A helical minibinder against a Bacillota archease domain

The surface covered by the binder ran across a largely acidic helix, the neighbouring strands and several loops of an archease domain-containing protein from Bacillota. The binder was a three-helix protein of 70 residues. All structures and binding effects described here were predicted by computation, and none was measured.

Target sequence: MSMAKGFLVVDHVADVRIKAWGEGFADVFSQVAKGMWSVMFGEAQIPAIDRWHIEVTGIDMEDLLIAFLNEQLVLFDTDGLVMAHIEELTIEAGPDGEELRLEAVLCGAPVSQVDANINVQIKAATFHGLELTPTEAWVTFDV

Starting design: MSPDERLMRLAGSGPKGQERKREVRATMDAIDNAIQALKEIGSEEAQVAIEILHVLQRLYPRIRAAEAAQ

Co-folded model of the target and the binder:
Amino acid sequence: MSMAKGFLVVDHVADVRIKAWGEGFADVFSQVAKGMWSVMFGEAQIPAIDRWHIEVTGIDMEDLLIAFLNEQLVLFDTDGLVMAHIEELTIEAGPDGEELRLEAVLCGAPVSQVDANINVQIKAATFHGLELTPTEAWVTFDV
Amino acid sequence: MSPDERLMRLAGSGPKGQERKREVRATMDAIDNAIQALKEIGSEEAQVAIEILHVLQRLYPRIRAAEAAQ
Repeated sequence: MSMAKGFLVVDHVADVRIKAWGEGFADVFSQVAKGMWSVMFGEAQIPAIDRWHIEVTGIDMEDLLIAFLNEQLVLFDTDGLVMAHIEELTIEAGPDGEELRLEAVLCGAPVSQVDANINVQIKAATFHGLELTPTEAWVTFDV
Repeated sequence: MSPDERLMRLAGSGPKGQERKREVRATMDAIDNAIQALKEIGSEEAQVAIEILHVLQRLYPRIRAAEAAQ
């Protein structure tokens, strides 16, 4: 039975914004990725029992970061892969300088092997408010 | 100049690269803006549309990579 009068403030999911830092883009990208997974799984310890490769391209460094993060979210959606840490990450310019290429080796586990509930499901990494330098990034995610 | 700074300066630097950068940004921004507008509507139909747009948002880099390979 609903109340005769009233209102309900339907709380909408606020975007999540992550600041990450390090020395060089490889560190910064790795720390943004760790932050993204930390939002989703909190302080849970993710087993490092599987390894997989990611290869993405981007037209600039910002685009490359967004592609790298979104690829991880695609793999989570399709294959249930949850990252624990990044073993290797390299960024190179393509032969023509028209694109950047990132290759990485991620370590983690299928979500079925993670002894924790997902805290927040991140849906996508976005360009909104994106800031990126060789030592720092701010990334906003849709949840 | 560090290797990282050099990489940043090389990609997307020519006129064609700047045009592609604008197109990618505009497309992703349009998707995100549509998602935000649908969140303000808040209906069940809007939520279905948001889910579809989130899939597109995540897959857009793959779609662009596939086009570039053709």

Each step applied swaps to the running best, initially the starting design. Swapped residues belong to the binder, and their contact partners to the target.

The first step combined I35A in helix 2, where Ile35 grazed Asp142, with R62H in helix 3, where Arg62 formed a salt bridge with Glu71. Predicted binding deteriorated sharply. No reliable complex emerged, so the cause was uncertain, although the shorter, mostly neutral histidine would be a poor substitute in a salt bridge.

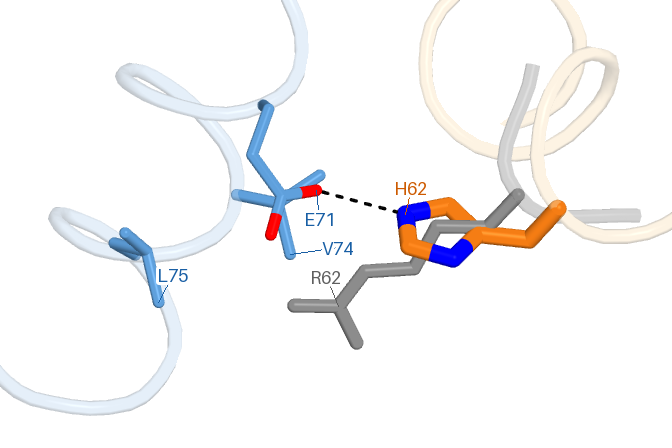
R62H near target Glu71, Val74 and Leu75, with the old side chain gray, the new one orange and target residues blue. The close-ups each come from a single predicted structure, whose polar contacts are dashed; some don't hold up in repeat predictions, and the text doesn't count them.

The next step paired R25I with Q57N. Arg25 in helix 2 bridged to Asp60 and Glu62 and lay against Phe127, while Gln57 in helix 3 touched Ala124 and hydrogen-bonded to Asp142. This variant was predicted to bind less tightly than the running best. Ile25 kept only the Phe127 contact and the shorter Asn57 hardly reached the target, so lost polar interactions were a likely cause.

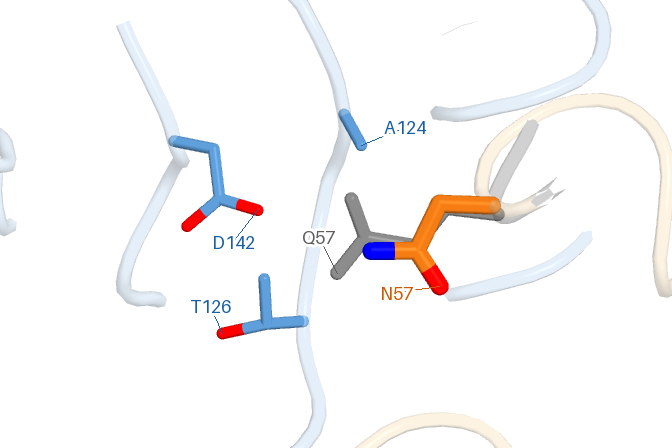
Q57N near target Ala124, Thr126 and Asp142.

E5S and R20S replaced two peripheral residues: Glu5 brushed Pro134, and Arg20 brushed Ile59 and Glu98. The modelled interaction suffered. Ser5 made no lasting contact and Ser20 settled against Ile59, small changes that did not explain the result.

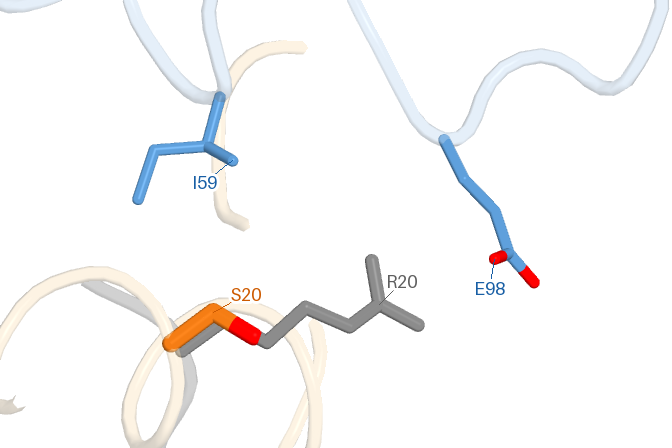
R20S near target Ile59 and Glu98.

P61V and R64P both fell in helix 3, where Pro61 rested on Ala67 and Arg64 paired with Asp63. Much weaker binding was predicted, and the binder could not be placed reliably. A proline at 64 removed the charge and may also have distorted the helix.

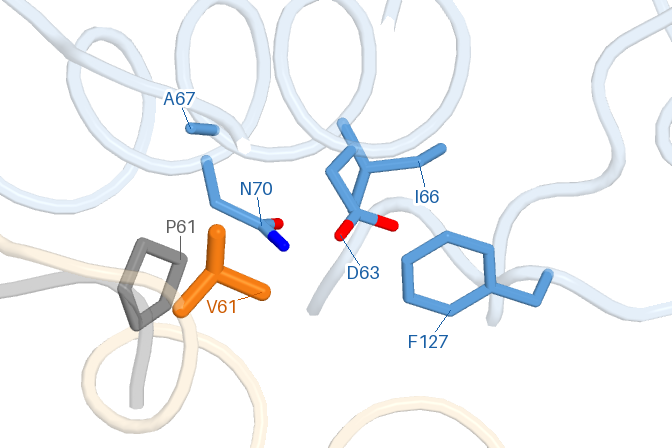
P61V near target Asp63, Ile66, Ala67 and Asn70.

L10Y, at a helix 1 residue that skimmed Ala93 and Gly97, came with R64G at the partner of Asp63. Grafting these onto the running best greatly loosened its predicted grip, again leaving no trustworthy complex. Both replacements of Arg64 removed its salt bridge and were poor helix formers, though neither was tested alone.

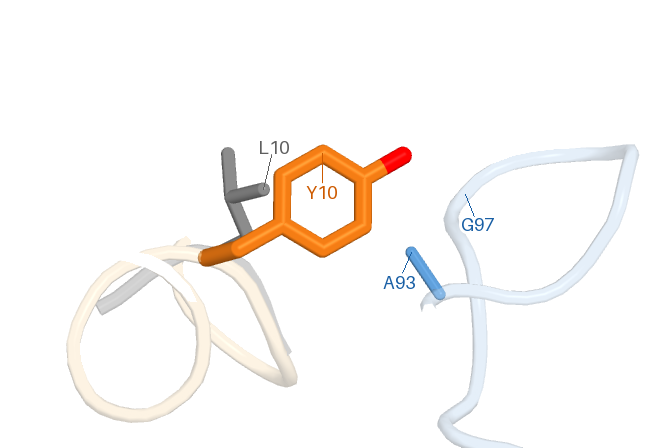
L10Y near target Ala93 and Gly97.

A11N altered a loop residue lying on Leu100. Its companion, R58Y, replaced a helix 3 arginine that lay against Leu73, Val74 and Lys123, bridged to Asp77 and hydrogen-bonded to the Lys123 backbone. Computed binding deteriorated severely. The binder shifted, Asn11 met Asp60, and Tyr58 held no stable contact. Tyrosine probably could not reproduce arginine's combination of flexible stem and charged tip.

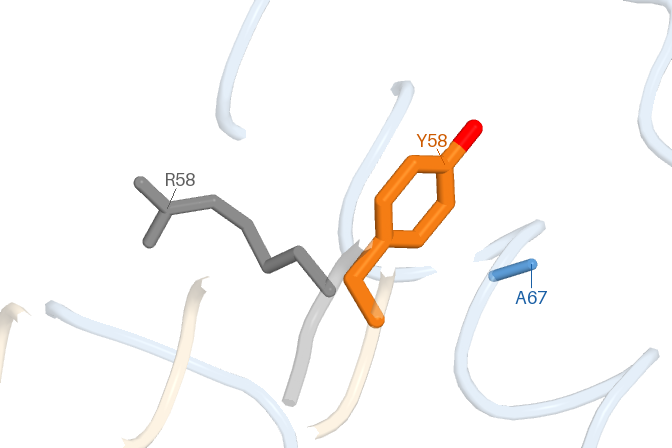
R58Y and target Ala67, with the old binder superimposed on the new pose.

A11V changed the same Leu100 contact, alongside Q36M at a helix 2 residue on the fringe of Asp15 and Asp142. This variant was expected to bind about as tightly as the running best, and was not kept. Val11 added contacts with Ala93 and Glu99, but Met36 did not engage and Gln57 lost its hydrogen bond, so gains and losses may have cancelled.

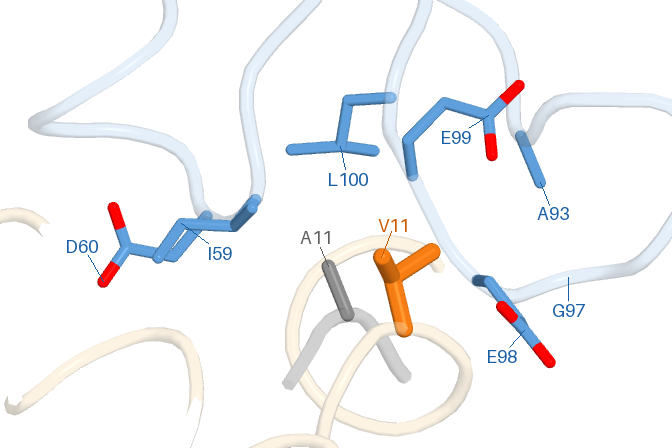
A11V near target Ala93, Glu99 and Leu100.

R25E and K39L removed two positive charges from helix 2, one paired with Asp60 and Glu62, the other with Asp15. The predicted interaction suffered greatly. Glu25 still touched Phe127 and Leu39 found Val13, but their salt bridges were gone. Glutamate beside an acidic loop and helix presumably added repulsion.

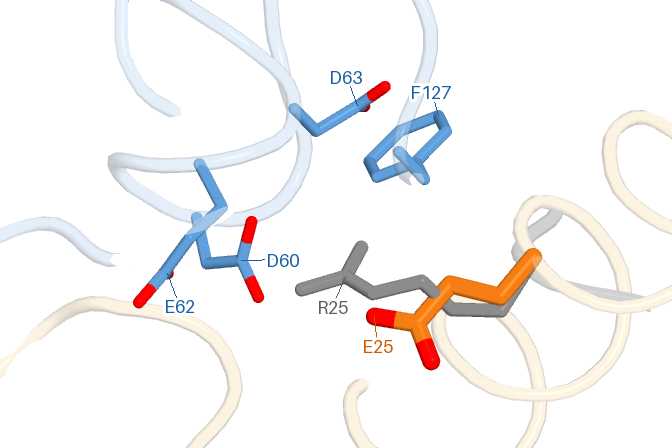
R25E near target Asp60, Glu62, Asp63 and Phe127.

I35N changed the residue grazing Asp142, and L59I the helix 3 residue resting on Val74. Binding was predicted to be weaker than that of the running best. Both new residues kept the old contacts, which left the loss unexplained, although a polar residue at 35 might have unsettled the binder's own packing.

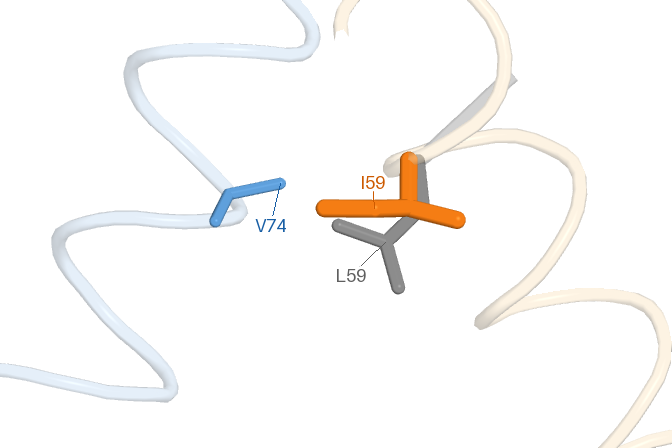
L59I beside target Val74.

D4I was combined with Q36F at the marginal Gln36. Asp4 in helix 1 touched Gly24, Phe25 and Pro134 and hydrogen-bonded to the Phe25 backbone. The swaps loosened the modelled grip. Neither new side chain engaged the target, and binder residues Leu7 and Met8 lost contacts as Met8 turned to Ile91 and Leu100. The aspartate's hydrogen bond may have held this helix in position.

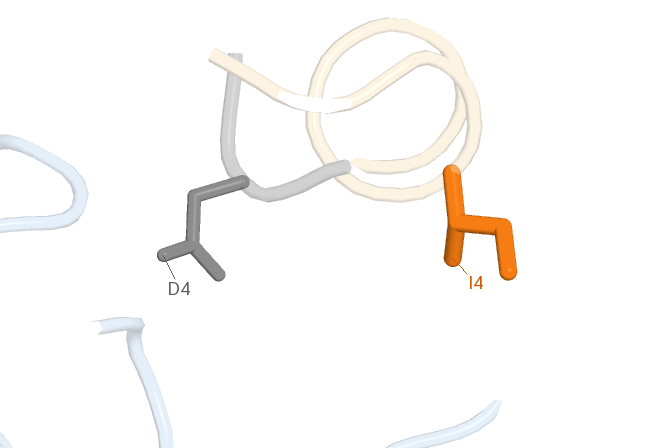
D4I, with the old binder superimposed on the new pose and no target residue near enough to draw.

R25Y returned to the partner of Asp60 and Glu62, together with I35V near Asp142. Predicted binding declined. Tyr25 touched Phe127 and hydrogen-bonded to Asp60, while Val35 stayed peripheral. Every replacement of Arg25 had kept Phe127 but lost the salt bridges, suggesting that the charge mattered, although each came with another swap.

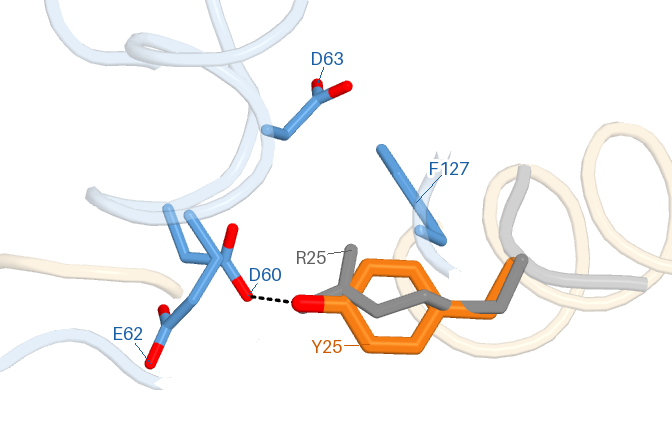
R25Y near target Asp60, Glu62 and Phe127.

R58V and P61Y replaced the helix 3 residues facing Asp77 and Ala67, respectively. The variant was predicted to bind far less tightly, with no credible placement on the target. Valine could not offer arginine's reach or charge, and tyrosine may have been too bulky for the site that proline occupied.

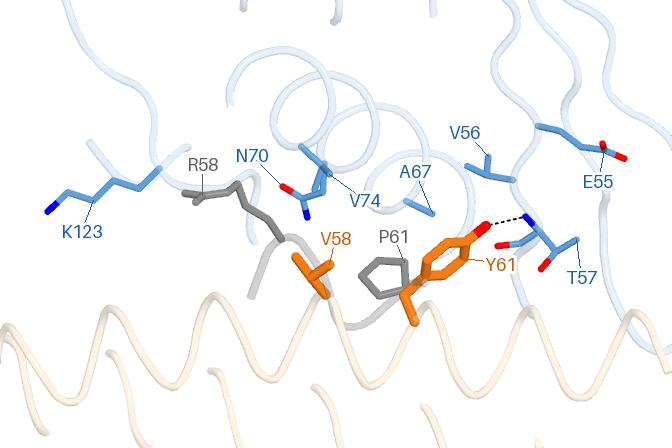
R58V and P61Y near target Ala67, Asn70, Val74 and Lys123.

D32Y replaced a helix 2 aspartate lying close to the like-charged Asp142, and Q57M replaced the glutamine that touched Ala124 and bonded to Asp142. The computed interaction benefited, and this variant became the running best. Tyr32 hydrogen-bonded to Asp15 and lay against Thr126, His128 and Asp142, while Met57 covered Ala124 and Thr126. Relief of repulsion and broader packing probably helped, though the swaps' shares could not be separated. Unlike the earlier asparagine, methionine was long enough to lie along this strand.

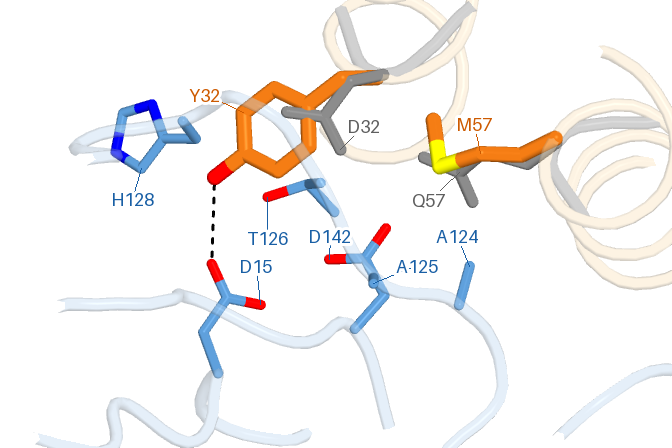
Q57M and D32Y near target Asp15, Ala124, Thr126, His128 and Asp142.

M8W changed a helix 1 residue then resting on Phe25 and Pro134, and A65S a helix 3 residue just reaching Thr57. Stronger binding was predicted, and both swaps were carried forward. Trp8 extended the contact to Thr133, Ser65 hydrogen-bonded to Thr57, and the binder's Arg64 gained a bond to the Thr57 backbone. The larger ring, the new polar contacts or both may have been responsible.

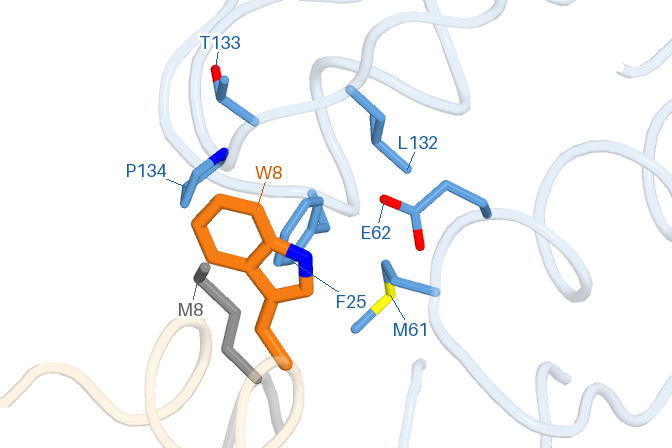
M8W near target Phe25, Thr133 and Pro134.

P3R in helix 1 and I63K in helix 3 changed residues with no lasting target contact. Grafting them onto the running best loosened its predicted grip. Arg3 bonded to the Ile91 backbone and paired with Glu92, but Lys63 only skimmed Thr57 and Glu99. Nearby, binder Pro61 left Ala67 and Arg64 lost its backbone bond, suggesting a disturbance of helix 3.

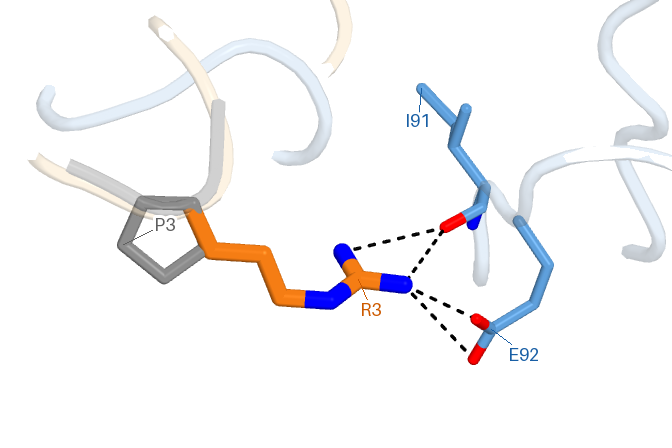
P3R, from the pair with I63K, near target Ile91 and Glu92.

P3R was then combined with G14S, at a loop glycine that also lacked a stable contact. Predicted binding improved, and both swaps were kept. Arg3 again bonded to the Ile91 backbone, this time without the salt bridge. Ser14 hydrogen-bonded to Glu98, and binder Gly12 gained a backbone bond to the same residue, plausibly securing the loop. The contrast with the preceding step implicated I63K in that loss or G14S in this gain, leaving the value of P3R itself unresolved.

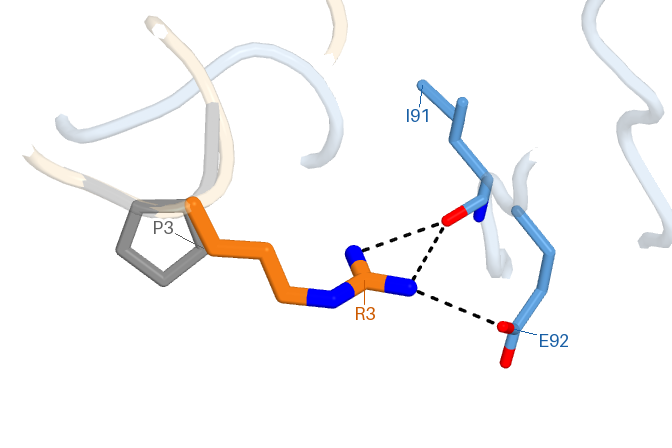
P3R, from the pair with G14S, near target Ile91 and Glu92.

The best design overall carried P3R, M8W, G14S, D32Y, Q57M and A65S. It was predicted to bind far better than the starting design, with a confidently modelled interface.

Final design: MSRDERLWRLAGSSPKGQERKREVRATMDAIYNAIQALKEIGSEEAQVAIEILHVLMRLYPRIRSAEAAQ

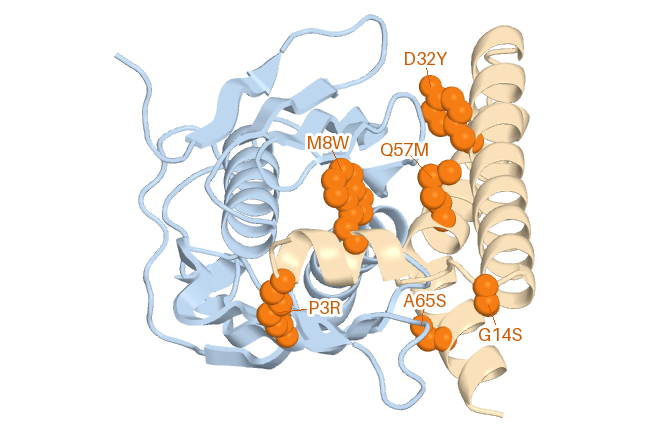
The final complex, with the target pale blue, the binder pale orange and side chains differing from the start shown as orange spheres.

The predictions favored a binder that met this target's acidic residues with long, positive side chains: Arg25 at Asp60 and Glu62, Lys39 at Asp15, Arg58 at Asp77, Arg62 at Glu71 and Arg64 at Asp63. They also favored aromatic residues at binder positions 8 and 32, against Phe25 and Pro134 and against Thr126 and His128, respectively, with a long nonpolar chain at 57 and a compact proline at 61. Hydrogen bonds from the small polar residues Asp4, Ser14 and Ser65, and from Arg3, secured the edges. They disfavored acidic residues facing acidic patches, loss of the salt bridges, and newly introduced proline or glycine in helix 3. Because all swaps came in pairs, these preferences remained inferences for any single position.